Mutational analysis of a minibinder against Blc

The target is the bacterial outer membrane lipoprotein Blc.

Target sequence: MSSNHLVTRTVLYLLLLAGLAACRHPQPESVPLVTVSSVELERYTGRWYEIAKIPNTFQRQCVSDTTANYSRVADGTITVVNRCRLRDGQFDEARAVARVTDPRSNAKLEVSFFSLLGWRPVWGDYWILALGSDYEYAVVGEPGRRYGWILARTPALPAATRDTINQRLHDLGYRPESFEDSLHSAGR

Starting binder sequence: MSEEEKKKLAKEMAKRMIEHGLNTEEDAEEFKKKFEKAARWSQIDMELIEFAFEAYEEVKEKYL

Backbone model:
Amino acid sequence: MSSNHLVTRTVLYLLLLAGLAACRHPQPESVPLVTVSSVELERYTGRWYEIAKIPNTFQRQCVSDTTANYSRVADGTITVVNRCRLRDGQFDEARAVARVTDPRSNAKLEVSFFSLLGWRPVWGDYWILALGSDYEYAVVGEPGRRYGWILARTPALPAATRDTINQRLHDLGYRPESFEDSLHSAGR
Amino acid sequence: MSEEEKKKLAKEMAKRMIEHGLNTEEDAEEFKKKFEKAARWSQIDMELIEFAFEAYEEVKEKYL
Repeated sequence: MSSNHLVTRTVLYLLLLAGLAACRHPQPESVPLVTVSSVELERYTGRWYEIAKIPNTFQRQCVSDTTANYSRVADGTITVVNRCRLRDGQFDEARAVARVTDPRSNAKLEVSFFSLLGWRPVWGDYWILALGSDYEYAVVGEPGRRYGWILARTPALPAATRDTINQRLHDLGYRPESFEDSLHSAGR
Repeated sequence: MSEEEKKKLAKEMAKRMIEHGLNTEEDAEEFKKKFEKAARWSQIDMELIEFAFEAYEEVKEKYL
């Protein structure tokens, strides 16, 4: 075996491995997302206005007036009714079922919009990350921080409250600037 | 969800539909409408929808 070919092959092999490692940055390990310690589900029910959200593909049809309405069911689940205005001015509405996945806090839930013969094959995470002391606002997200919502009992929040929420989002590892304000109208 | 997991879930949905006698073109259209509507409000992506429709047609073909 030629020593020249052995050295050449070894150097090329190492450079290829180093090149692959350099071209593929390791994803930083996710810091676990923390929720509020306790939620009174009875106080969490009712209407919520979407104040802002991280843009997502499953709400692209929504142009304004996005709301969620939550109500408890005797079996311990939560009925979800989401509404938004479409580009043609008509409203879209979807019903879902939510369930608590952490009964110690009630702050980690899952939501399912699709049922097949009584089976719900797909669930999305719904984690309550911050909650006003009077339940006047809520911050909702999920463990990957790919999605997030700011909800309120009114269609707008005071600037001071938004500043408090943005600081909380930052402390939670979210980027507050990635949230886009949602539009609400007084009627049309 | 990985591609493999989406394919497995799609086949399970199709199997349940066919086993419950939901095997007509009208049943397939209703399934598609419901699933696409749910995707407008949830993290159901287009890949899962495509796999679900493909799996349904495959299972229906074997059943009939």

The structures and outcomes described here are computed predictions, and none has been tested experimentally.

Design 1. When isoleucine in place of Leu9, arginine in place of Ile18, proline in place of Arg40 and isoleucine in place of Trp41 are introduced into the starting binder, predicted binding declines sharply. Originally, binder Trp41 lies against a target patch including Cys62, Asn82, Cys84, Ala94 and Phe113, while binder Arg40 forms a salt bridge with target Asp92. The variant cannot be placed reliably. Losing the indole ring or putting proline in a helix could be responsible, and the starting binder remains the parent sequence.

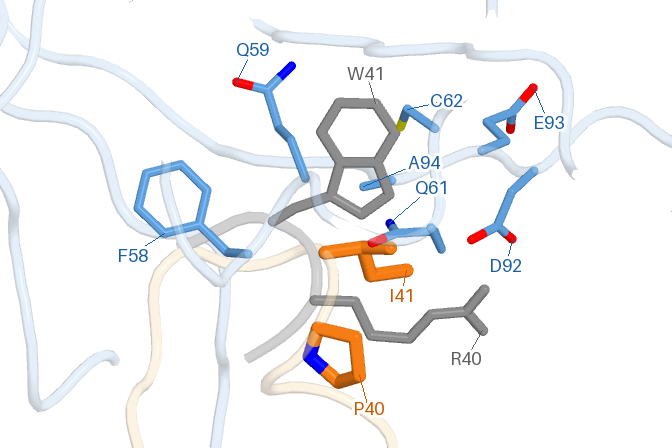
Isoleucine in place of Trp41 and proline in place of Arg40 near target Phe58, Gln61 and Asp92, with old side chains gray, new ones orange and target residues blue. Only one of the repeated predictions is pictured each time, with dashes for its possible hydrogen bonds; some don't hold up in repeat predictions, and the text doesn't count them.

Design 2. The predicted effect of alanine in place of Glu12, glutamine in place of Ala38, lysine in place of Arg40 and serine in place of Trp41 is strongly negative. In the parent sequence, Ala38 sits against target Phe113 and Phe114, where glutamine may fit poorly, and serine offers little of the surface of Trp41. No dependable model of the complex emerges to test either explanation.

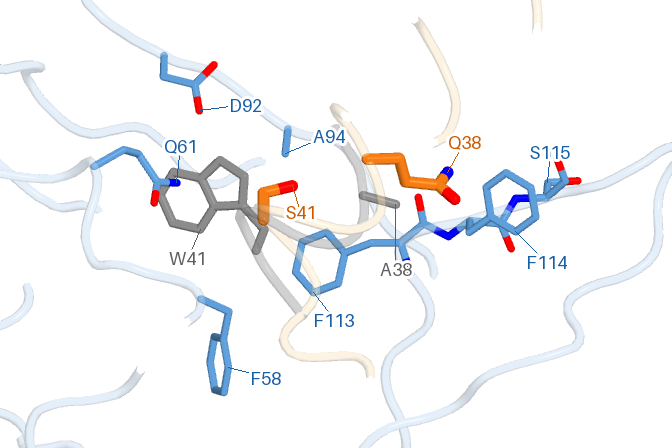
Serine in place of Trp41 and glutamine in place of Ala38, superimposed on the parent's pose near target Asp92, Phe113 and Phe114.

Design 3. Computed affinity with leucine in place of Arg16 stands level with that of the parent sequence. From the binder's first helix, arginine touches target Trp119, whereas leucine also reaches target Leu116 and Leu117. The wider hydrophobic contact brings no evident advantage, so arginine stays.

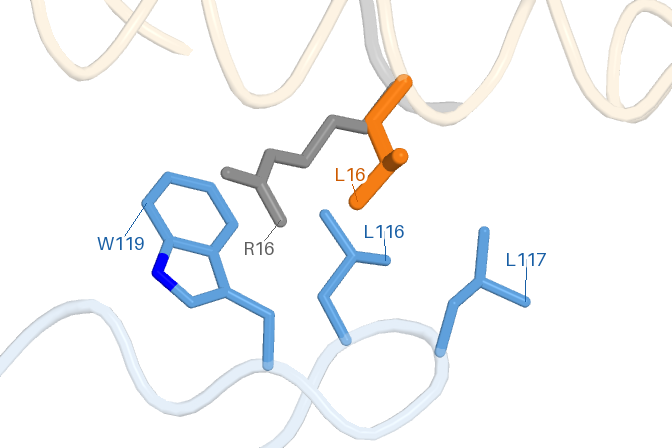
Leucine in place of Arg16 beside target Leu116, Leu117 and Trp119.

Design 4. Compared with the parent sequence, a binder with valine in place of Leu9, glutamine in place of Arg40, glycine in place of Trp41 and lysine in place of Gln43 is predicted to be far weaker. The mutations alter residues facing several parts of the target, including its Trp119, Asp92 and Tyr147, and leave the binding geometry uncertain. Removal of binder Trp41, shared with designs 1 and 2, is a likely contributor, though it is not isolated here.

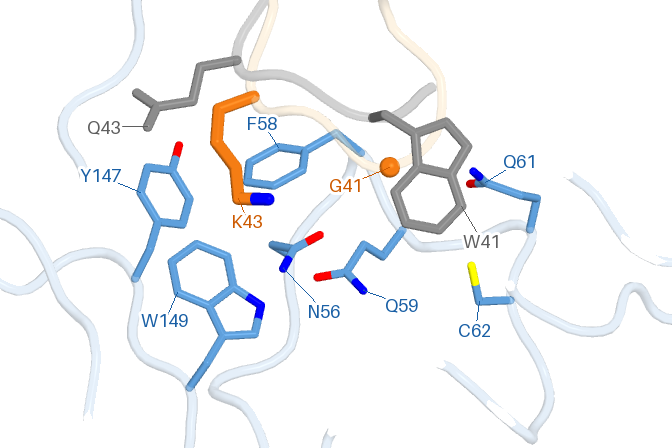
Glycine in place of Trp41 and lysine in place of Gln43, overlaid on the parent's pose near target Phe58, Cys62 and Tyr147.

Design 5. Incorporating proline in place of Gln43 is expected to boost affinity. Both residues contact target Phe58 and Tyr147 from the loop after the binder's second helix, but proline's ring may suit these aromatic neighbours better and stiffen the loop. Nearby, binder Trp41 exchanges its hydrogen bonds to target Asp92 and the Phe58 backbone for packing against target Asp92 and Glu93. This design becomes the parent sequence.

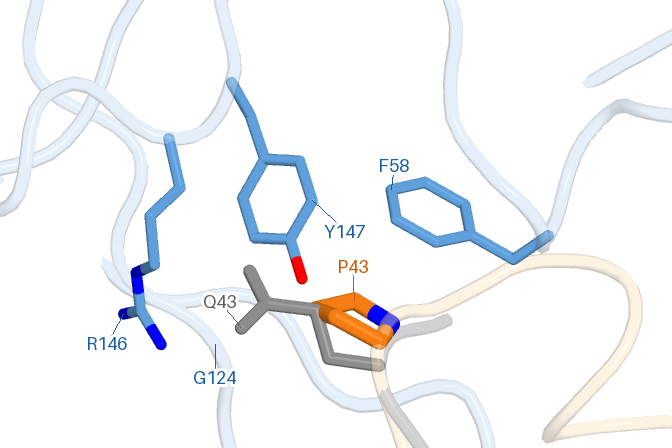
Proline in place of Gln43 beside target Phe58 and Tyr147.

Design 6. With methionine in place of Pro43, the binder is predicted to grip the target less well. Methionine still meets target Phe58 and Tyr147, while binder Trp41 regains its hydrogen bond to target Asp92 and loses contact with Glu93. Since flexible glutamine and methionine both trail proline, loop shape may matter more here than hydrophobicity. Proline is retained.

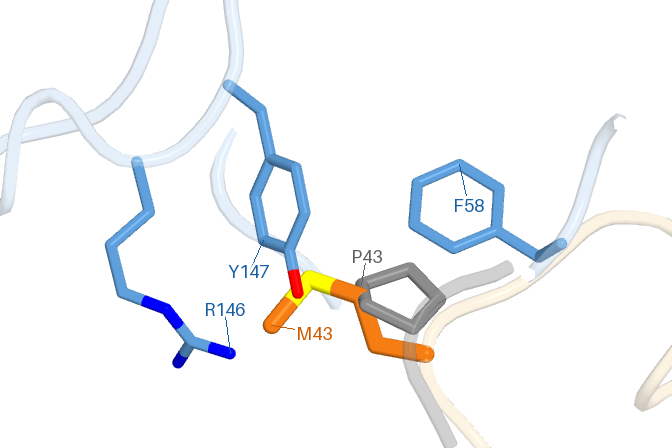
Methionine in place of Pro43 beside target Phe58, Arg146 and Tyr147.

Design 7. When isoleucine in place of Ala28, leucine in place of Phe53, lysine in place of Glu61 and glutamate in place of Lys62 enter the parent sequence, modelled binding improves. Position 28 lies in the binder's second helix and the others in its third. None touches the target consistently before or after, so contacts do not explain the gain, which may reflect an effect on the binder's own fold. All four mutations are carried forward, their separate contributions unknown.

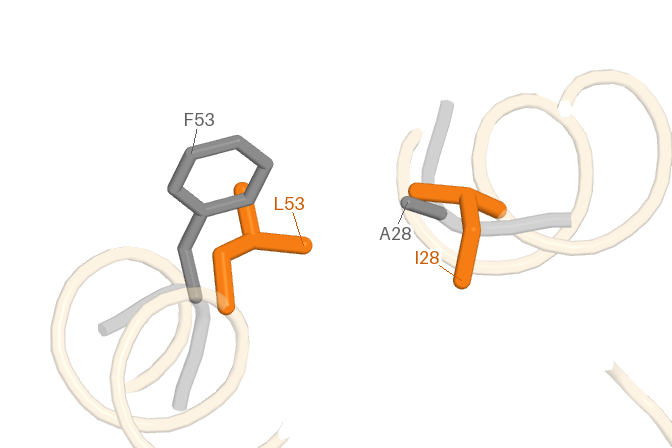
Isoleucine in place of Ala28 and leucine in place of Phe53, with no target residue close enough to draw.

Design 8. The computed effect of valine in place of Met17 on binding is negative. Either residue contacts target Leu116 from the first helix, but valine is shorter and branches near the backbone, which may loosen packing or destabilize the helix. Binder Arg16 gains hydrogen bonds to the backbone of target Leu116 and Leu117, apparently without compensating. Methionine stays.

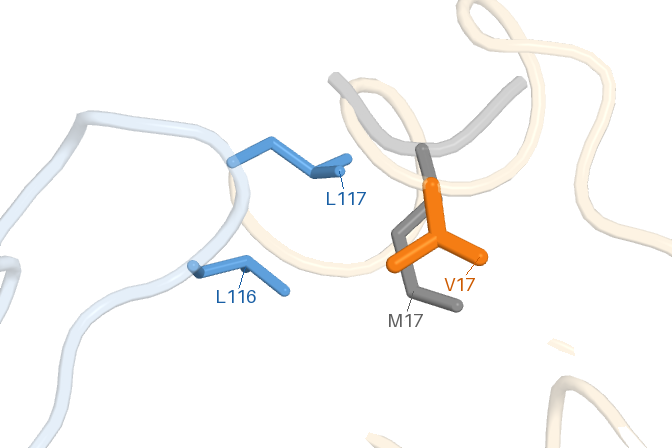
Valine in place of Met17 beside target Leu116 and Leu117.

Design 9. Predicted affinity with phenylalanine in place of Trp41 stands below that of the parent sequence. The smaller ring keeps contact with target Asn82, Asp92, Glu93, Ala94 and Phe113 but no longer reaches target Cys62, Arg83 or Cys84. The decline comes despite a salt bridge gained between binder Arg40 and target Asp92. This single mutation suggests that the site favors the full breadth of the indole, and tryptophan is kept.

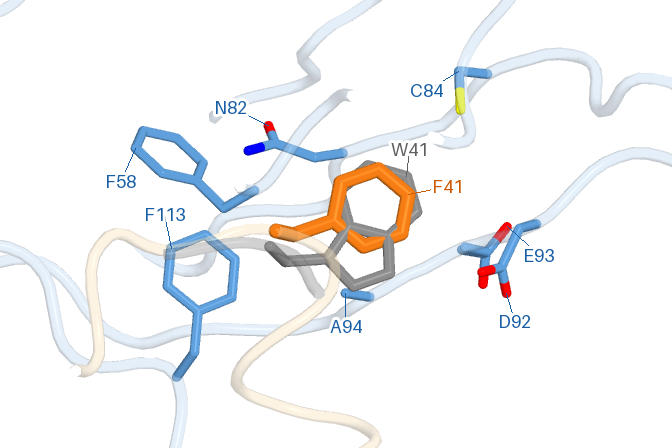
Phenylalanine in place of Trp41 among target Asn82, Cys84, Asp92 and Phe113.

Design 10. Against the parent sequence, the combination of tyrosine in place of Arg16, alanine in place of Lys34, serine in place of Ala39 and phenylalanine in place of Ser42 is modelled as weaker. Binder Phe42 extends beyond target Phe113 to Ser112, Val122 and Trp123, and binder Tyr16 hydrogen-bonds to the backbone of target Leu117. However, binder Lys37 loses its salt bridge to target Asp92, and binder Glu12 and Met13 part from target Trp119 and Leu116, respectively. The new rings may displace useful interactions, and the mutations are dropped.

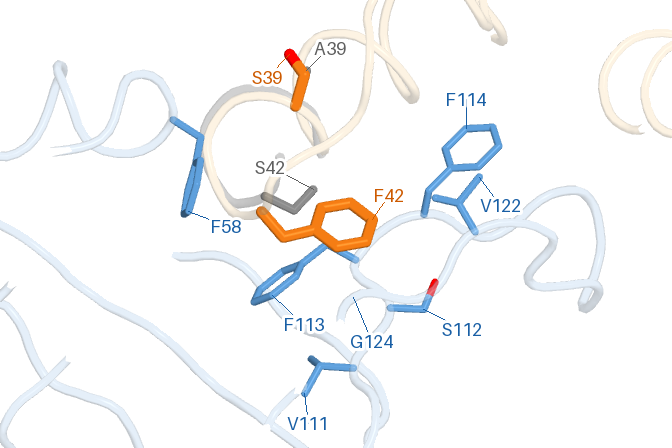
Phenylalanine in place of Ser42 and serine in place of Ala39 near target Phe58, Ser112, Phe113 and Val122.

Design 11. Incorporating tyrosine in place of Lys37, isoleucine in place of Ala39, threonine in place of Arg40 and leucine in place of Ile44 is expected to reduce affinity greatly. Binder Tyr37 preserves lysine's contacts with target Glu93 and Ala94 but cannot form its salt bridge to Asp92. The other mutated positions keep their partners, while binder Trp41 trades packing against target Asp92 and Glu93 for a hydrogen bond to Asp92. Removing positive charge beside this acidic patch may contribute to the loss. The parent sequence is unchanged.

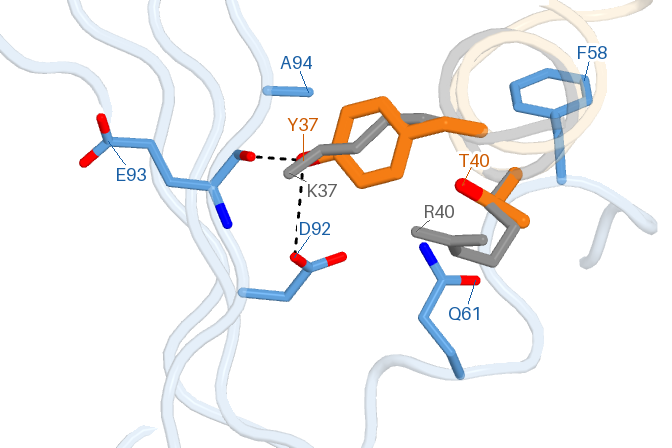
Tyrosine in place of Lys37 and threonine in place of Arg40 near target Gln61, Asp92 and Glu93.

Design 12. With leucine in place of Ile49, the binder is predicted to grip the target better. This third-helix position makes no persistent target contact with either side chain, so the interface offers no direct explanation. Leucine's greater preference for helices may help the fold. The mutation joins the parent sequence.

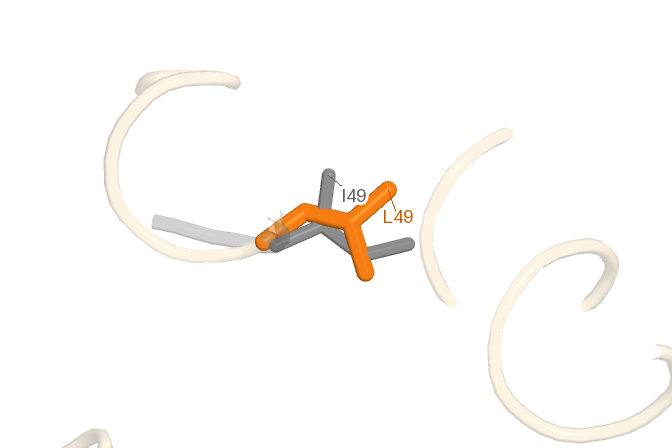
Leucine in place of Ile49, with no target residue near enough to show.

Design 13. When tryptophan in place of Met13, tyrosine in place of Lys34, methionine in place of Pro43 and phenylalanine in place of Ile44 are introduced, computed binding declines steeply. The new residues keep the old partners, and binder Trp13, Tyr34 and Met43 additionally reach target Phe114, Phe113 and Gly124, respectively. Yet binder Lys37 loses target Ala94, and binder Trp41 loses target Glu93. Methionine at position 43 is unfavorable alone in design 6, and the added bulk may compound its cost. None is adopted.

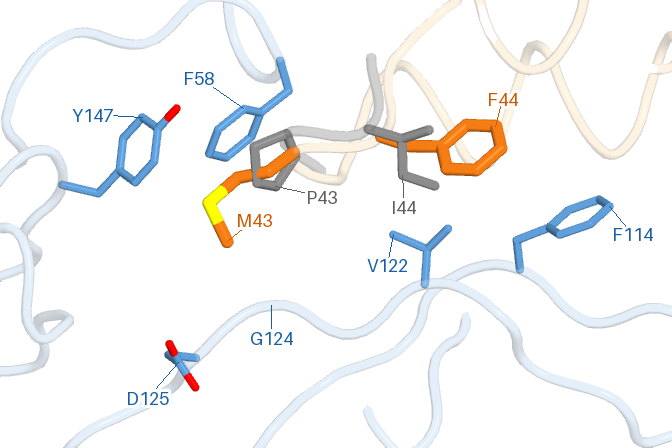
Methionine in place of Pro43 and phenylalanine in place of Ile44 near target Phe58, Val122 and Tyr147.

Design 14. The modelled effect of tyrosine in place of Arg16, alanine in place of Lys34, serine in place of Trp41 and glutamate in place of Leu48 is severely negative. Binder Ser41 only grazes the patch that tryptophan covers, Ala34 lacks lysine's hydrogen bond to the backbone of target Ser115, and binder Lys37 loses its salt bridge. The vacated tryptophan site is plausibly a major cause, although the mutations are not separated. The parent sequence stands.

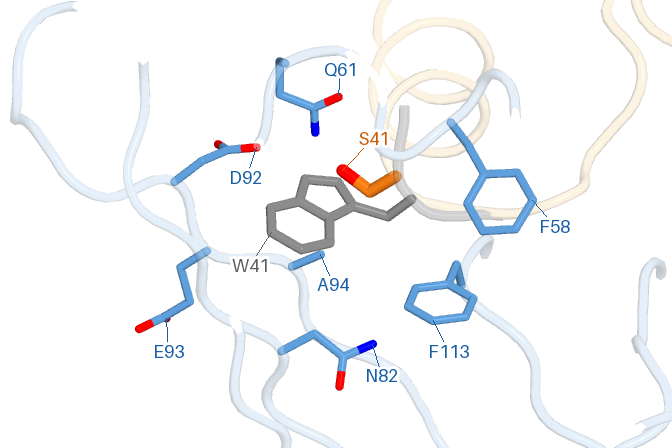
Serine in place of Trp41 near target Phe58, Asp92, Ala94 and Phe113.

Design 15. Expected affinity with aspartate in place of Glu12 stands about level with that of the parent sequence. The shorter side chain only brushes target Trp119, while binder Arg16 gains hydrogen bonds to the backbone of target Leu116 and Leu117. These changes may offset each other, and glutamate remains.

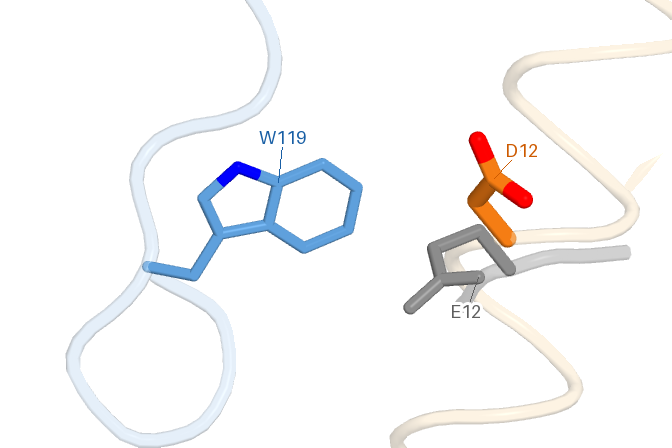
Aspartate in place of Glu12 beside target Trp119.

The best binder overall is design 12, which combines Leu49 with Pro43 from design 5 and Ile28, Leu53, Lys61 and Glu62 from design 7. It is predicted to bind far better than the starting sequence, with a confidently modelled interface.

Final binder sequence: MSEEEKKKLAKEMAKRMIEHGLNTEEDIEEFKKKFEKAARWSPIDMELLEFALEAYEEVKKEYL

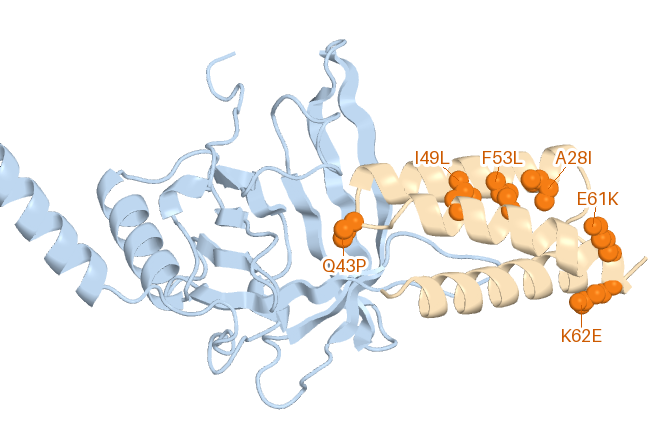
The final complex, with the target pale blue, the binder pale orange and side chains that differ from the start as orange spheres.

The predictions favor a binder with tryptophan at position 41, spanning target Cys62, Asn82 to Cys84, Asp92 to Ala94 and Phe113, and proline at position 43 against target Phe58 and Tyr147. They also appear to favor lysine at position 37 beside target Asp92, although no single mutation tests this. The remaining interface is largely hydrophobic. Binder Leu9, Met13 and Met17 cover the target loop bearing Leu116, Trp119 and Pro121, binder Phe31, Phe35 and Ala38 meet target Phe114, and binder Ile44 meets target Val122. Binder position 12 tolerates aspartate and position 16 leucine, while helical positions away from the target can also improve predicted binding.

The predictions disfavor shrinking binder Trp41, giving up Pro43 for a flexible residue and shortening Met17 to valine. Less certainly, they argue against removing positive charge near target Asp92 or adding several bulky residues at once, even when these reach more of the target.